A serine at the head of a helix marks this site on the target, acyl carrier protein from Photorhabdus luminescens. Beside it run helices bearing leucine, valine and polar side chains, joined by short loops.

Target sequence: MNQLEIVARESLVASLTISITAQAISLQENMSDAYGLTSLNKVLFITSLCNKMKIDLSRFTEDDLENMRTLGNVIDILSAHAAT

Starting binder, a 119-residue nanobody: QVKLQESGGGLVQPGGSLRLSCASSVPLRSILLMGWYRQAPGKQRELVAGILRGGETAYADSVKGRFTISRDDAKNTVFLQMNSLTTEDTAVYYCNAILVEGDRFGLYWGQGTQVTVSS

Folding the sequences together gives this model.
């Protein structure tokens, strides 16, 4: 498990109102449907994750945030921007 | 450019209270989201609280019921009222702001203010 995935899992758990371990998070589940992630907490989660990983949030659009429906989506999108 | 200035940190005994302020160089109505983060020595920066332009708030579980985020649009200032402090709350506290600039987000951080909870 790479550092981005580890930090992403921990950051998501910290942004949820339910009790769940980082290891129990599915990369494929819709975060709102499965874990109750609100729009506010999603923005806060992404901001915190980008800060921890030193990824420039200004490179993202509102469409990018819309496409971050699963934790796997988040990791894929952030990996693509970090590589460039 | 948006500038954020934190103030109100200091040394306080366990059980005590502090109120942090974050003054913005732009009107708060221009800012989508204001947040407070903190970083303890040897730890990663973590979310403490956030407030949307429309007034919706969110808190980390570790501070719920003890911390309150609020805003004063006339003063261009966001506040974090911190009550019932413990040594676990010792950290540098950072204000951040997210704006929509065109079709992209702009992200801004303050310089931080130290909070130390010690007997």
């Amino acid at each position: 498990m790479n550092q981005l995935e580890i930090v992403a899992r921990e950051s998501l758990v910290a942004s949820l109102t339910i009790s769940i371990t980082a290891q129990a998070i599915s990369l494929q589940e819709n975060m709102s449907d499965a874990y109750g992630l609100t729009s506010l907490n999603k923005v806060l989660f992404i901001t915190s994750l980008c800060n921890k990983m030193k990824i420039d949030l200004s490179r993202f659009t509102e469409d990018d945030l819309e496409n971050m429906r699963t934790l796997g989506n988040v990791i894929d999108i952030l990996s693509a921007h970090a590589a460039t | 450019q948006v500038k954020l200035q934190e103030s109100g940190g200091g040394l306080v005994q366990p059980g005590g209270s502090l109120r942090l302020s974050c003054a913005s160089s732009v009107p708060l109505r221009s800012i989508l989201l204001m947040g407070w983060y903190r970083q303890a020595p040897g730890k990663q920066r973590e979310l403490v609280a956030g407030i949307l332009r429309g007034g919706e708030t969110a808190y980390a579980d570790s501070v719920k019921g003890r911390f309150t985020i609020s805003r004063d649009d006339a003063k261009n200032t966001v506040f974090l009222q911190m009550n019932s402090l413990t040594t676990e709350d010792t950290a540098v506290y950072y204000c951040n702001a997210i704006l929509v600039e065109g079709d992209r987000f702009g992200l801004y951080w303050g310089q931080g203010t130290q909070v130390t909870v010690s007997s």

All structures and binding outcomes here are computed, not measured. Numbering is sequential along each chain, and residues belong to the binder unless labelled as the target's. Each design is made from, and compared with, the best so far, called the reference.

## Design 1

Should T57R/R104Y/F105D be considered a gain-of-binding variant?

Result: No, it is predicted to lose binding. In the reference, CDR3 residue F105 rests against target L57, E62 and L65, R104 hydrogen-bonds to the backbone of target R59, and T57 in CDR2 grazes target L40. The variant cannot be placed reliably. Aspartate plausibly suits those leucines and glutamate poorly, but its effect is not isolated.

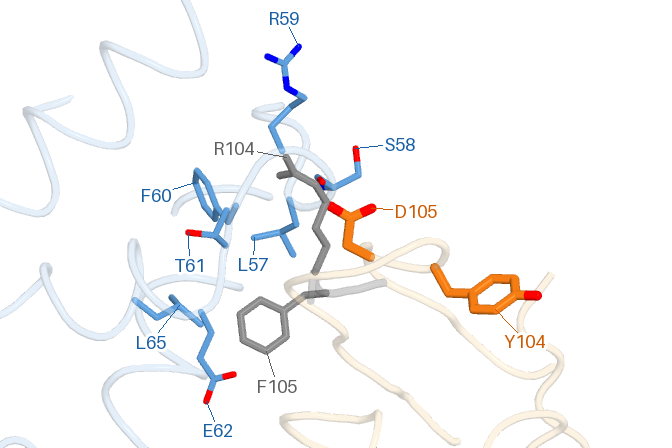
F105D and R104Y near target L57, R59, E62 and L65, with old side chains gray, new ones orange and target residues blue. In every panel, a dashed line is a polar contact in that particular model; some don't hold up in repeat predictions, and the text doesn't count them.

## Design 2

Would R104I/F105Y/L107I bind the target more weakly than the reference, or more strongly?

Result: More weakly, the prediction suggests. Besides altering R104 and F105, it replaces L107, which lies against target T47 and L57. No dependable binding geometry emerges, so contacts cannot show which of these CDR3 mutations matters.

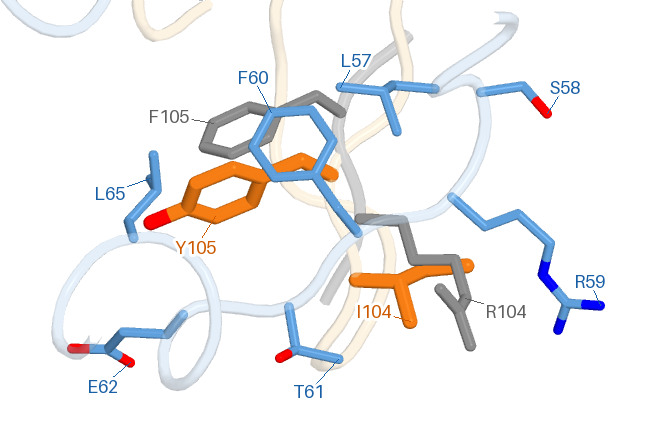
F105Y and R104I beside target L57 through E62 and L65.

## Design 3

Is A58I/N96D a stronger binder than the reference?

Result: No, it is modelled as weaker. In the reference, A58 in CDR2 touches target L40, and N96 at the base of CDR3 just reaches target T47. Added bulk or the new charge could be responsible, but the variant's placement is too uncertain to tell.

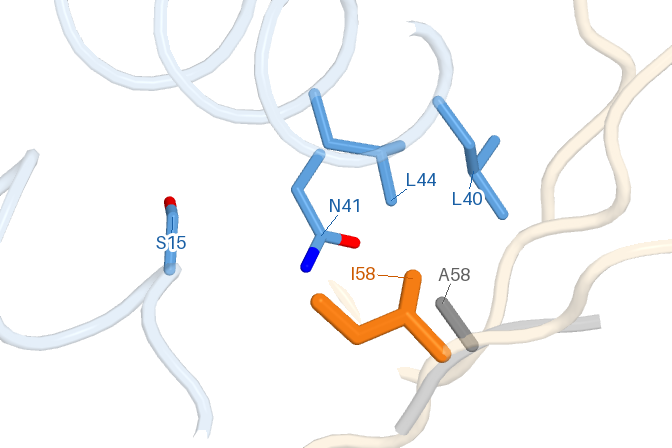
A58I near target L40, N41 and L44.

## Design 4

For F105L/L107E, in which direction does binding move, if any?

Result: Sharply upward: predicted binding improves greatly. L105 keeps the phenylalanine's contacts with target L57 and L65, exchanges target E62 for F60 and T61, and forms a backbone-to-backbone hydrogen bond with target F60. The smaller hydrophobic side chain may let the main chains approach. E107 trades packing against target T47 and L57 for a hydrogen bond to target N51.

Elsewhere, L32, L33 and L52 gain contacts with target V43, L40 and S39 respectively, while L47 leaves target L44. The mutations share the credit, and both enter the new reference.

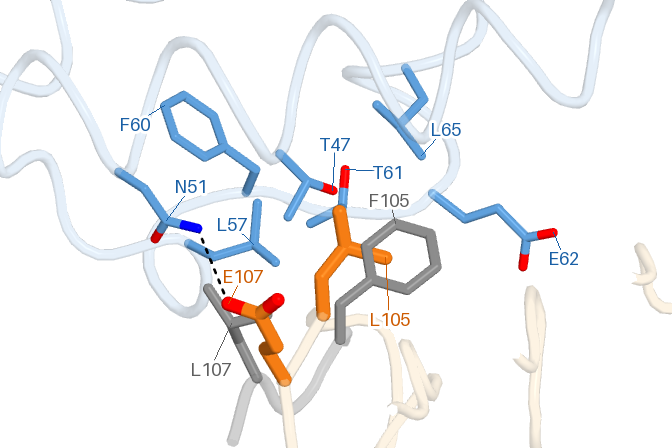
F105L and L107E with target N51, L57, F60 and L65.

## Design 5

Should I expect A58G to leave binding intact, or change it?

Result: Expect it to stay intact. Without its methyl group, this CDR2 residue only brushes target L40, while framework L47 regains target L44. The alanine's contact seems to contribute little. The reference is unchanged.

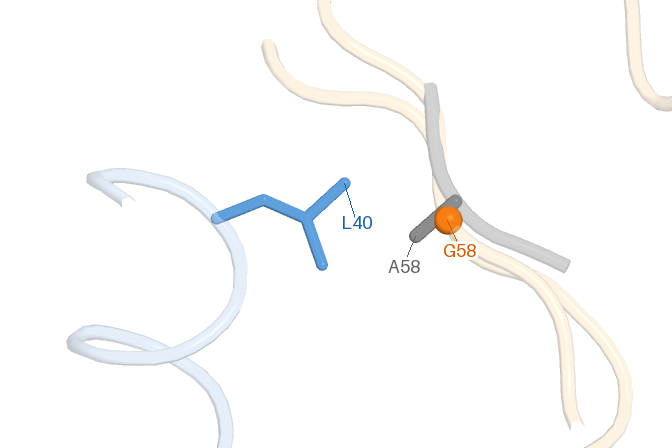
A58G beside target L40.

## Design 6

Should L32R be considered a gain-of-binding variant?

Result: No, it suffers a large predicted loss. In CDR1, L32 lies against target V43, whereas arginine forms a salt bridge with target E62. R53 loses its own bridge to that glutamate, and L33 and L52 lose target L40 and S39. New packing by L47 and E107 apparently cannot compensate: the binder seems to swap one ion pair for another at the expense of a hydrophobic patch.

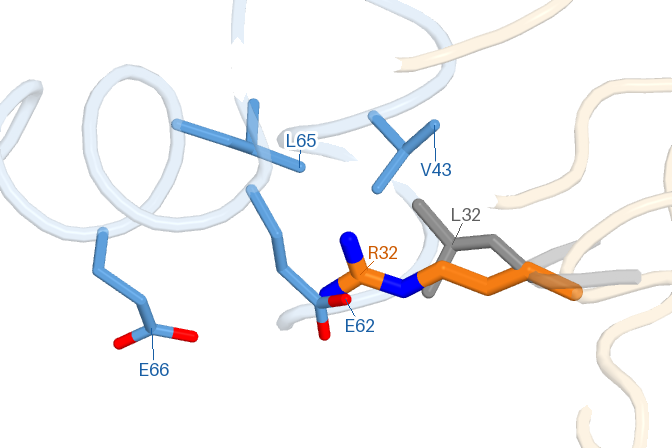
L32R with target V43, E62, L65 and E66.

## Design 7

Would G50L/R104E/L105K bind more weakly than the reference, or more strongly?

Result: Much more weakly, by prediction. In the reference, G50 in CDR2 skims target L40, R104 hydrogen-bonds to the backbone of target S58 and R59, and L105 sits among largely nonpolar residues. The variant has no trustworthy fit. Lysine probably suits that setting badly, and glutamate cannot donate arginine's hydrogen bonds, though neither is tested alone.

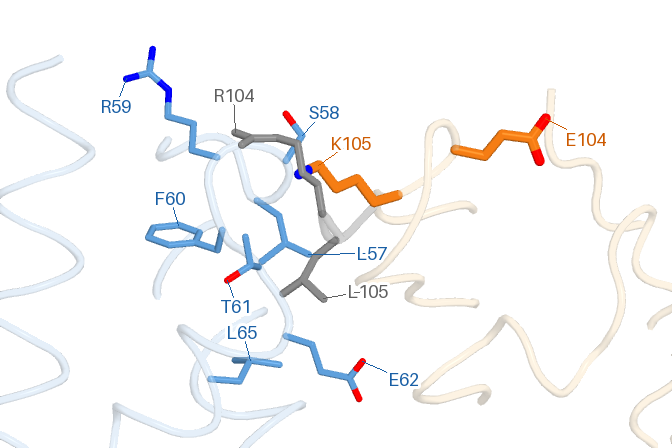
L105K and R104E, laid onto the reference pose, near target L57 through E62 and L65.

## Design 8

Is L32P/L52F a stronger binder than the reference?

Result: No, it is computed to be far weaker. L32 normally meets target V43, and L52 in CDR2 meets target S39 and L40. Proline may distort CDR1 and phenylalanine may crowd the helix, but there is no reliable complex to confirm either idea.

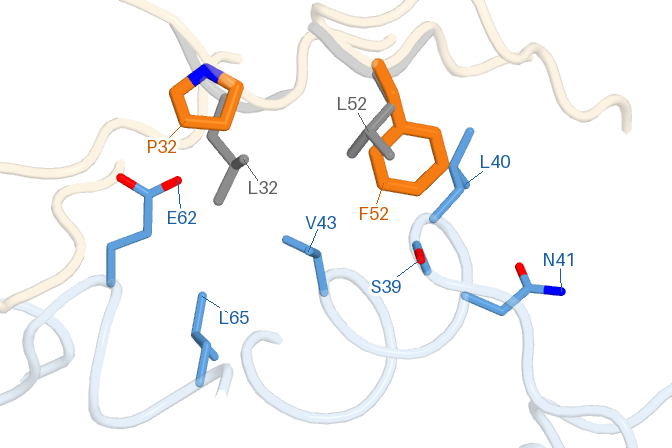
L52F and L32P, overlaid on the reference pose, near target S39, L40 and V43.

## Design 9

For L33F/R104Y/L105D, in which direction does binding move, if any?

Result: Steeply downward: predicted binding deteriorates. L33 in CDR1 spans target L40, V43 and L44 in the reference, so this design alters that hydrophobic patch along with the CDR3 contacts of R104 and L105. Its placement is unresolved. As in design 1, aspartate at 105 accompanies a loss without being its proven cause.

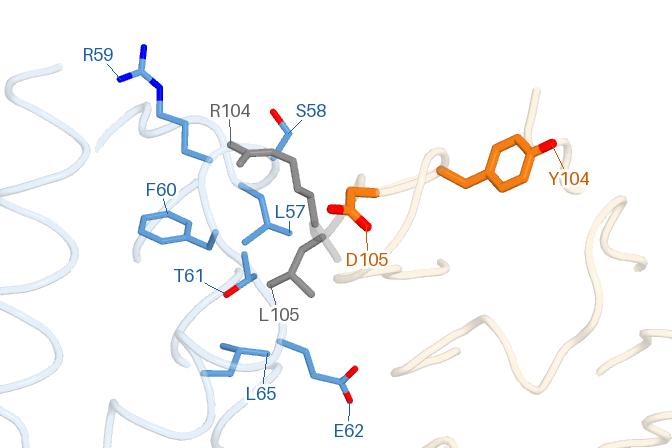
L105D and R104Y, superimposed on the reference pose, near target L57, S58, F60 and L65.

## Design 10

Should I expect G106Y to leave binding intact, or change it?

Result: Expect a change for the better. The CDR3 glycine hardly reaches target L57, whereas tyrosine rests on target S58, and neighbouring L105 gains a main-chain hydrogen bond to that serine. Replacing flexible glycine may steady the loop as well as add surface. G106Y joins the reference.

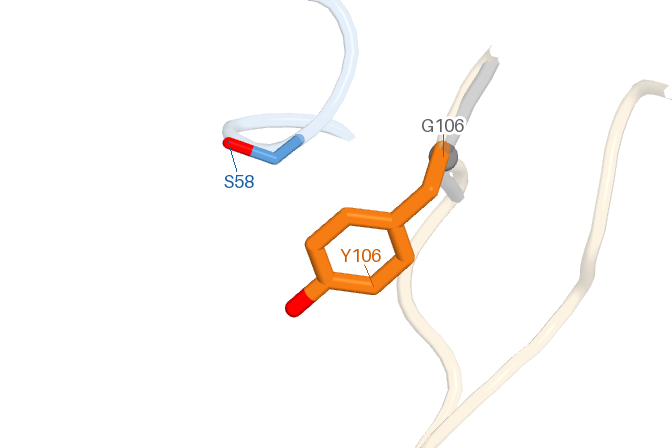
G106Y beside target S58.

## Design 11

Should V100Y be considered a gain-of-binding variant?

Result: No, modelled binding falls heavily. V100 in CDR3 only grazes target E62, while tyrosine presses against it. R53 loses its salt bridge to that glutamate, E56 its hydrogen bond to the target L40 backbone, and I98 its contact with target L57. Although L47 and R104 gain packing, the large ring may be displacing more useful interactions.

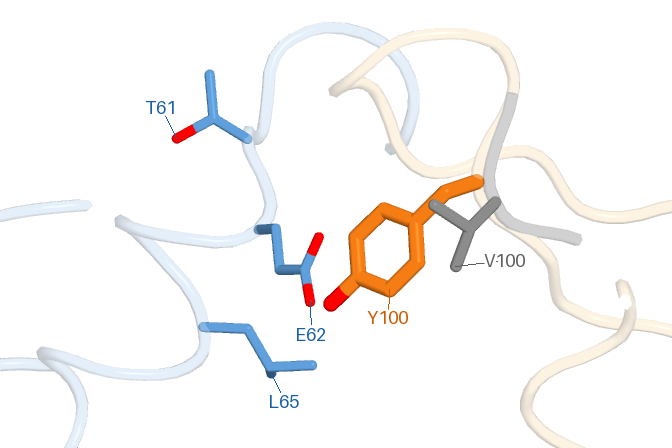
V100Y with target T61, E62 and L65.

## Design 12

Would E107Q bind more weakly than the reference, or more strongly?

Result: Far more weakly, in the prediction. Glutamine keeps the hydrogen bond to target N51 and adds packing against target L57, so local contacts do not explain the drop. Farther away, L47 regains target L44, but L52 loses target S39, R53 its salt bridge, and E56 its bond to the target L40 backbone. The charge at 107 may help orient the whole binder.

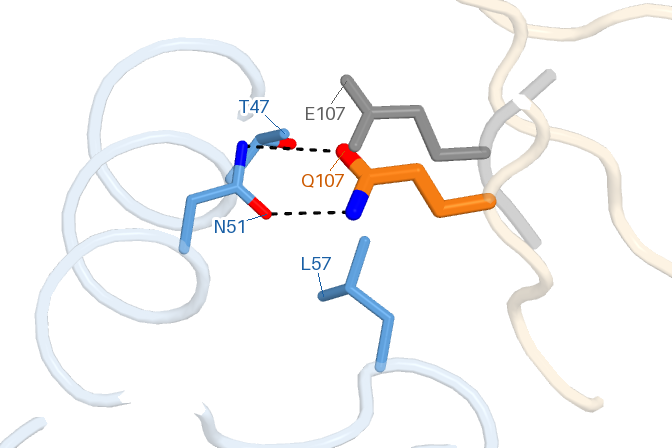
E107Q with target T47, N51 and L57.

## Design 13

Is D103E/L105A a stronger binder than the reference?

Result: No, it is predicted to be much weaker. In the reference CDR3, D103 touches target T61 and pairs its backbone with target E62. The variant finds no convincing position. Alanine is probably too short to fill the leucine's place among target L57, F60 and L65, although D103E could also contribute.

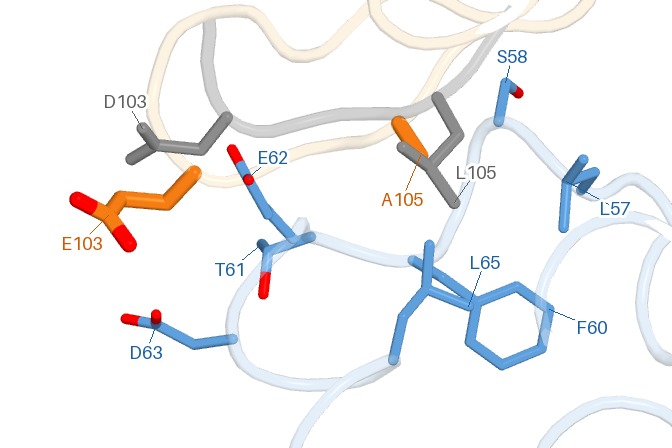
L105A and D103E near target L57, F60, T61, E62 and L65.

## Design 14

For R29S/A58G/D103R, in which direction does binding move, if any?

Result: Downward: computed binding deteriorates. R103 keeps the backbone bond to target E62 and gains a salt bridge with target D63, but loses packing against target T61. L47 and V100 also gain contacts. Position 29 in CDR1 has no lasting contact either way, and A58G, neutral earlier, again loosens contact with target L40. These changes give no clear cause for the loss.

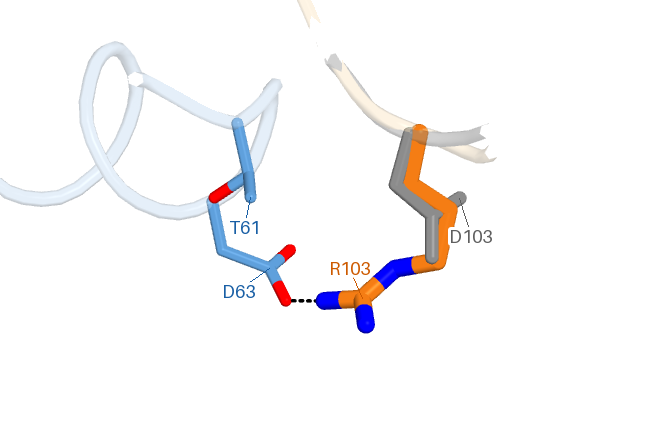
D103R with target T61 and D63.

## Design 15

Should I expect A58L to leave binding intact, or change it?

Result: Expect it to remain intact. Leucine leans on target L40 as alanine does. With glycine also tolerated, position 58 appears fairly indifferent to size, which argues against bulk alone explaining design 3. The reference keeps alanine.

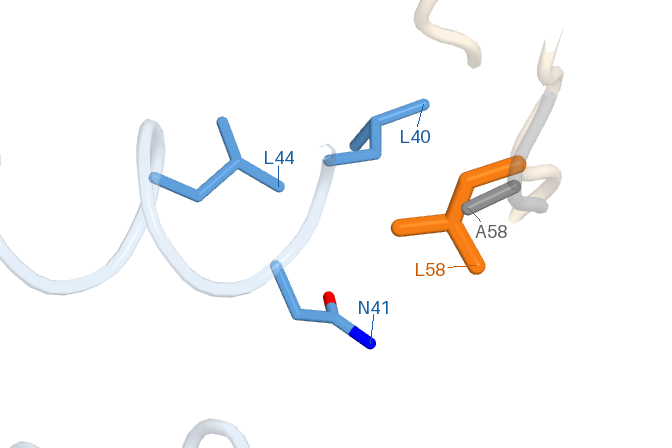
A58L near target L40, N41 and L44.

## Design 16

Should L52R/E56N/L105I be considered a gain-of-binding variant?

Result: No, a large loss is predicted. In the reference CDR2, L52 covers target S39 and L40, while E56 hydrogen-bonds to target T38 and the target L40 backbone. No reliable complex is obtained. A helix's amino end generally favours negative charge, so both CDR2 mutations may be unwelcome, and isoleucine's branching could disturb the fit at 105.

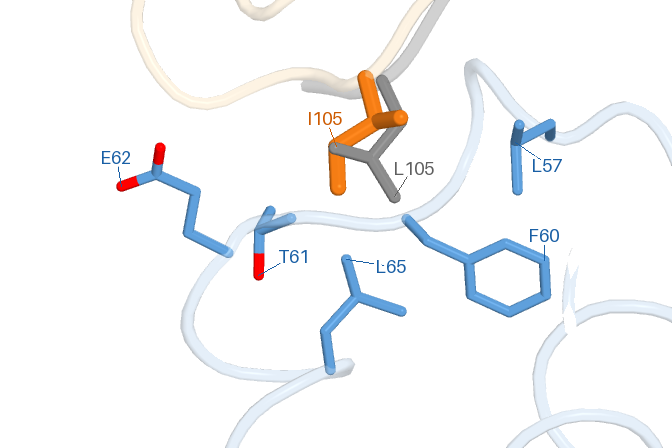
L105I among target L57, F60, T61, E62 and L65.

## Design 17

Would T57I/L99V/G102R bind more weakly than the reference, or more strongly?

Result: More strongly, the prediction suggests. Position 57 in CDR2 only skims target L40 before and after, and CDR3 positions 99 and 102 make no persistent contact. V100 now settles against target E62. An indirect effect on loop shape is possible, but no single mutation can be credited. All three are carried forward.

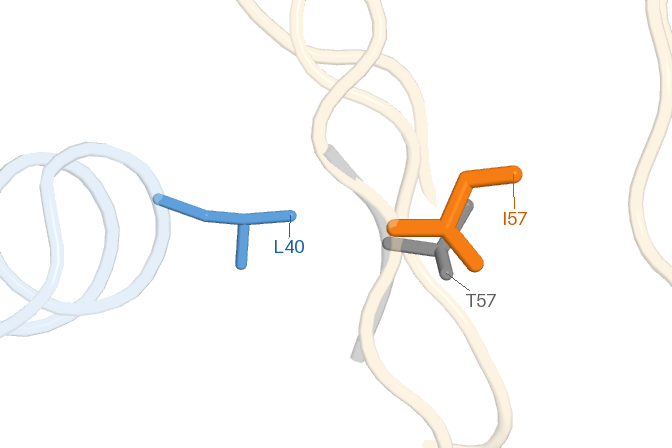
T57I near target L40.

## The final design

Design 17 is the overall best and is predicted to bind far better than the start. It carries T57I/L99V/G102R/F105L/G106Y/L107E.

Final sequence: QVKLQESGGGLVQPGGSLRLSCASSVPLRSILLMGWYRQAPGKQRELVAGILRGGEIAYADSVKGRFTISRDDAKNTVFLQMNSLTTEDTAVYYCNAIVVERDRLYEYWGQGTQVTVSS

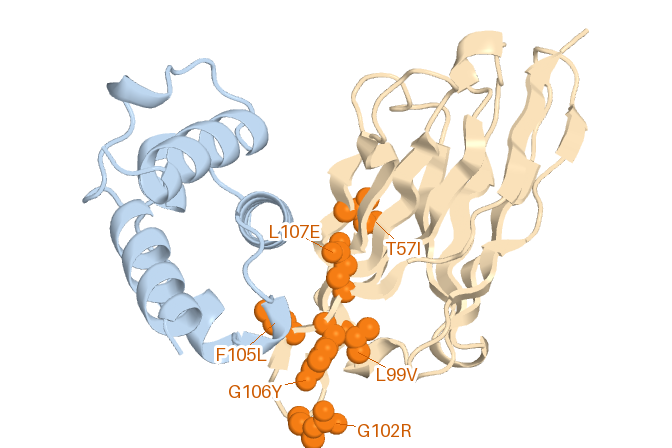
The final complex, with the target pale blue, the binder pale orange and side chains that differ from the start as orange spheres.

The predictions favour a CDR3 that pairs its backbone with target S58, F60 and E62, using D103 and L105. They prefer leucine at 105 against target L57, F60 and L65, tyrosine over glycine at 106, and glutamate over glutamine at 107, facing target N51. Aliphatic L32, L33, L52 and I98 cover the helix bearing target L40, V43, L44 and T47. Around them, E56 hydrogen-bonds at the helix's start and R53 pairs with target E62. Position 58 accepts glycine, alanine or leucine.

The predictions disfavour arginine at 32, tyrosine at 100 and glutamine at 107, each of which costs the R53 salt bridge despite adding other contacts. Charged residues, alanine or isoleucine at 105 also look risky, though they appear only alongside other mutations.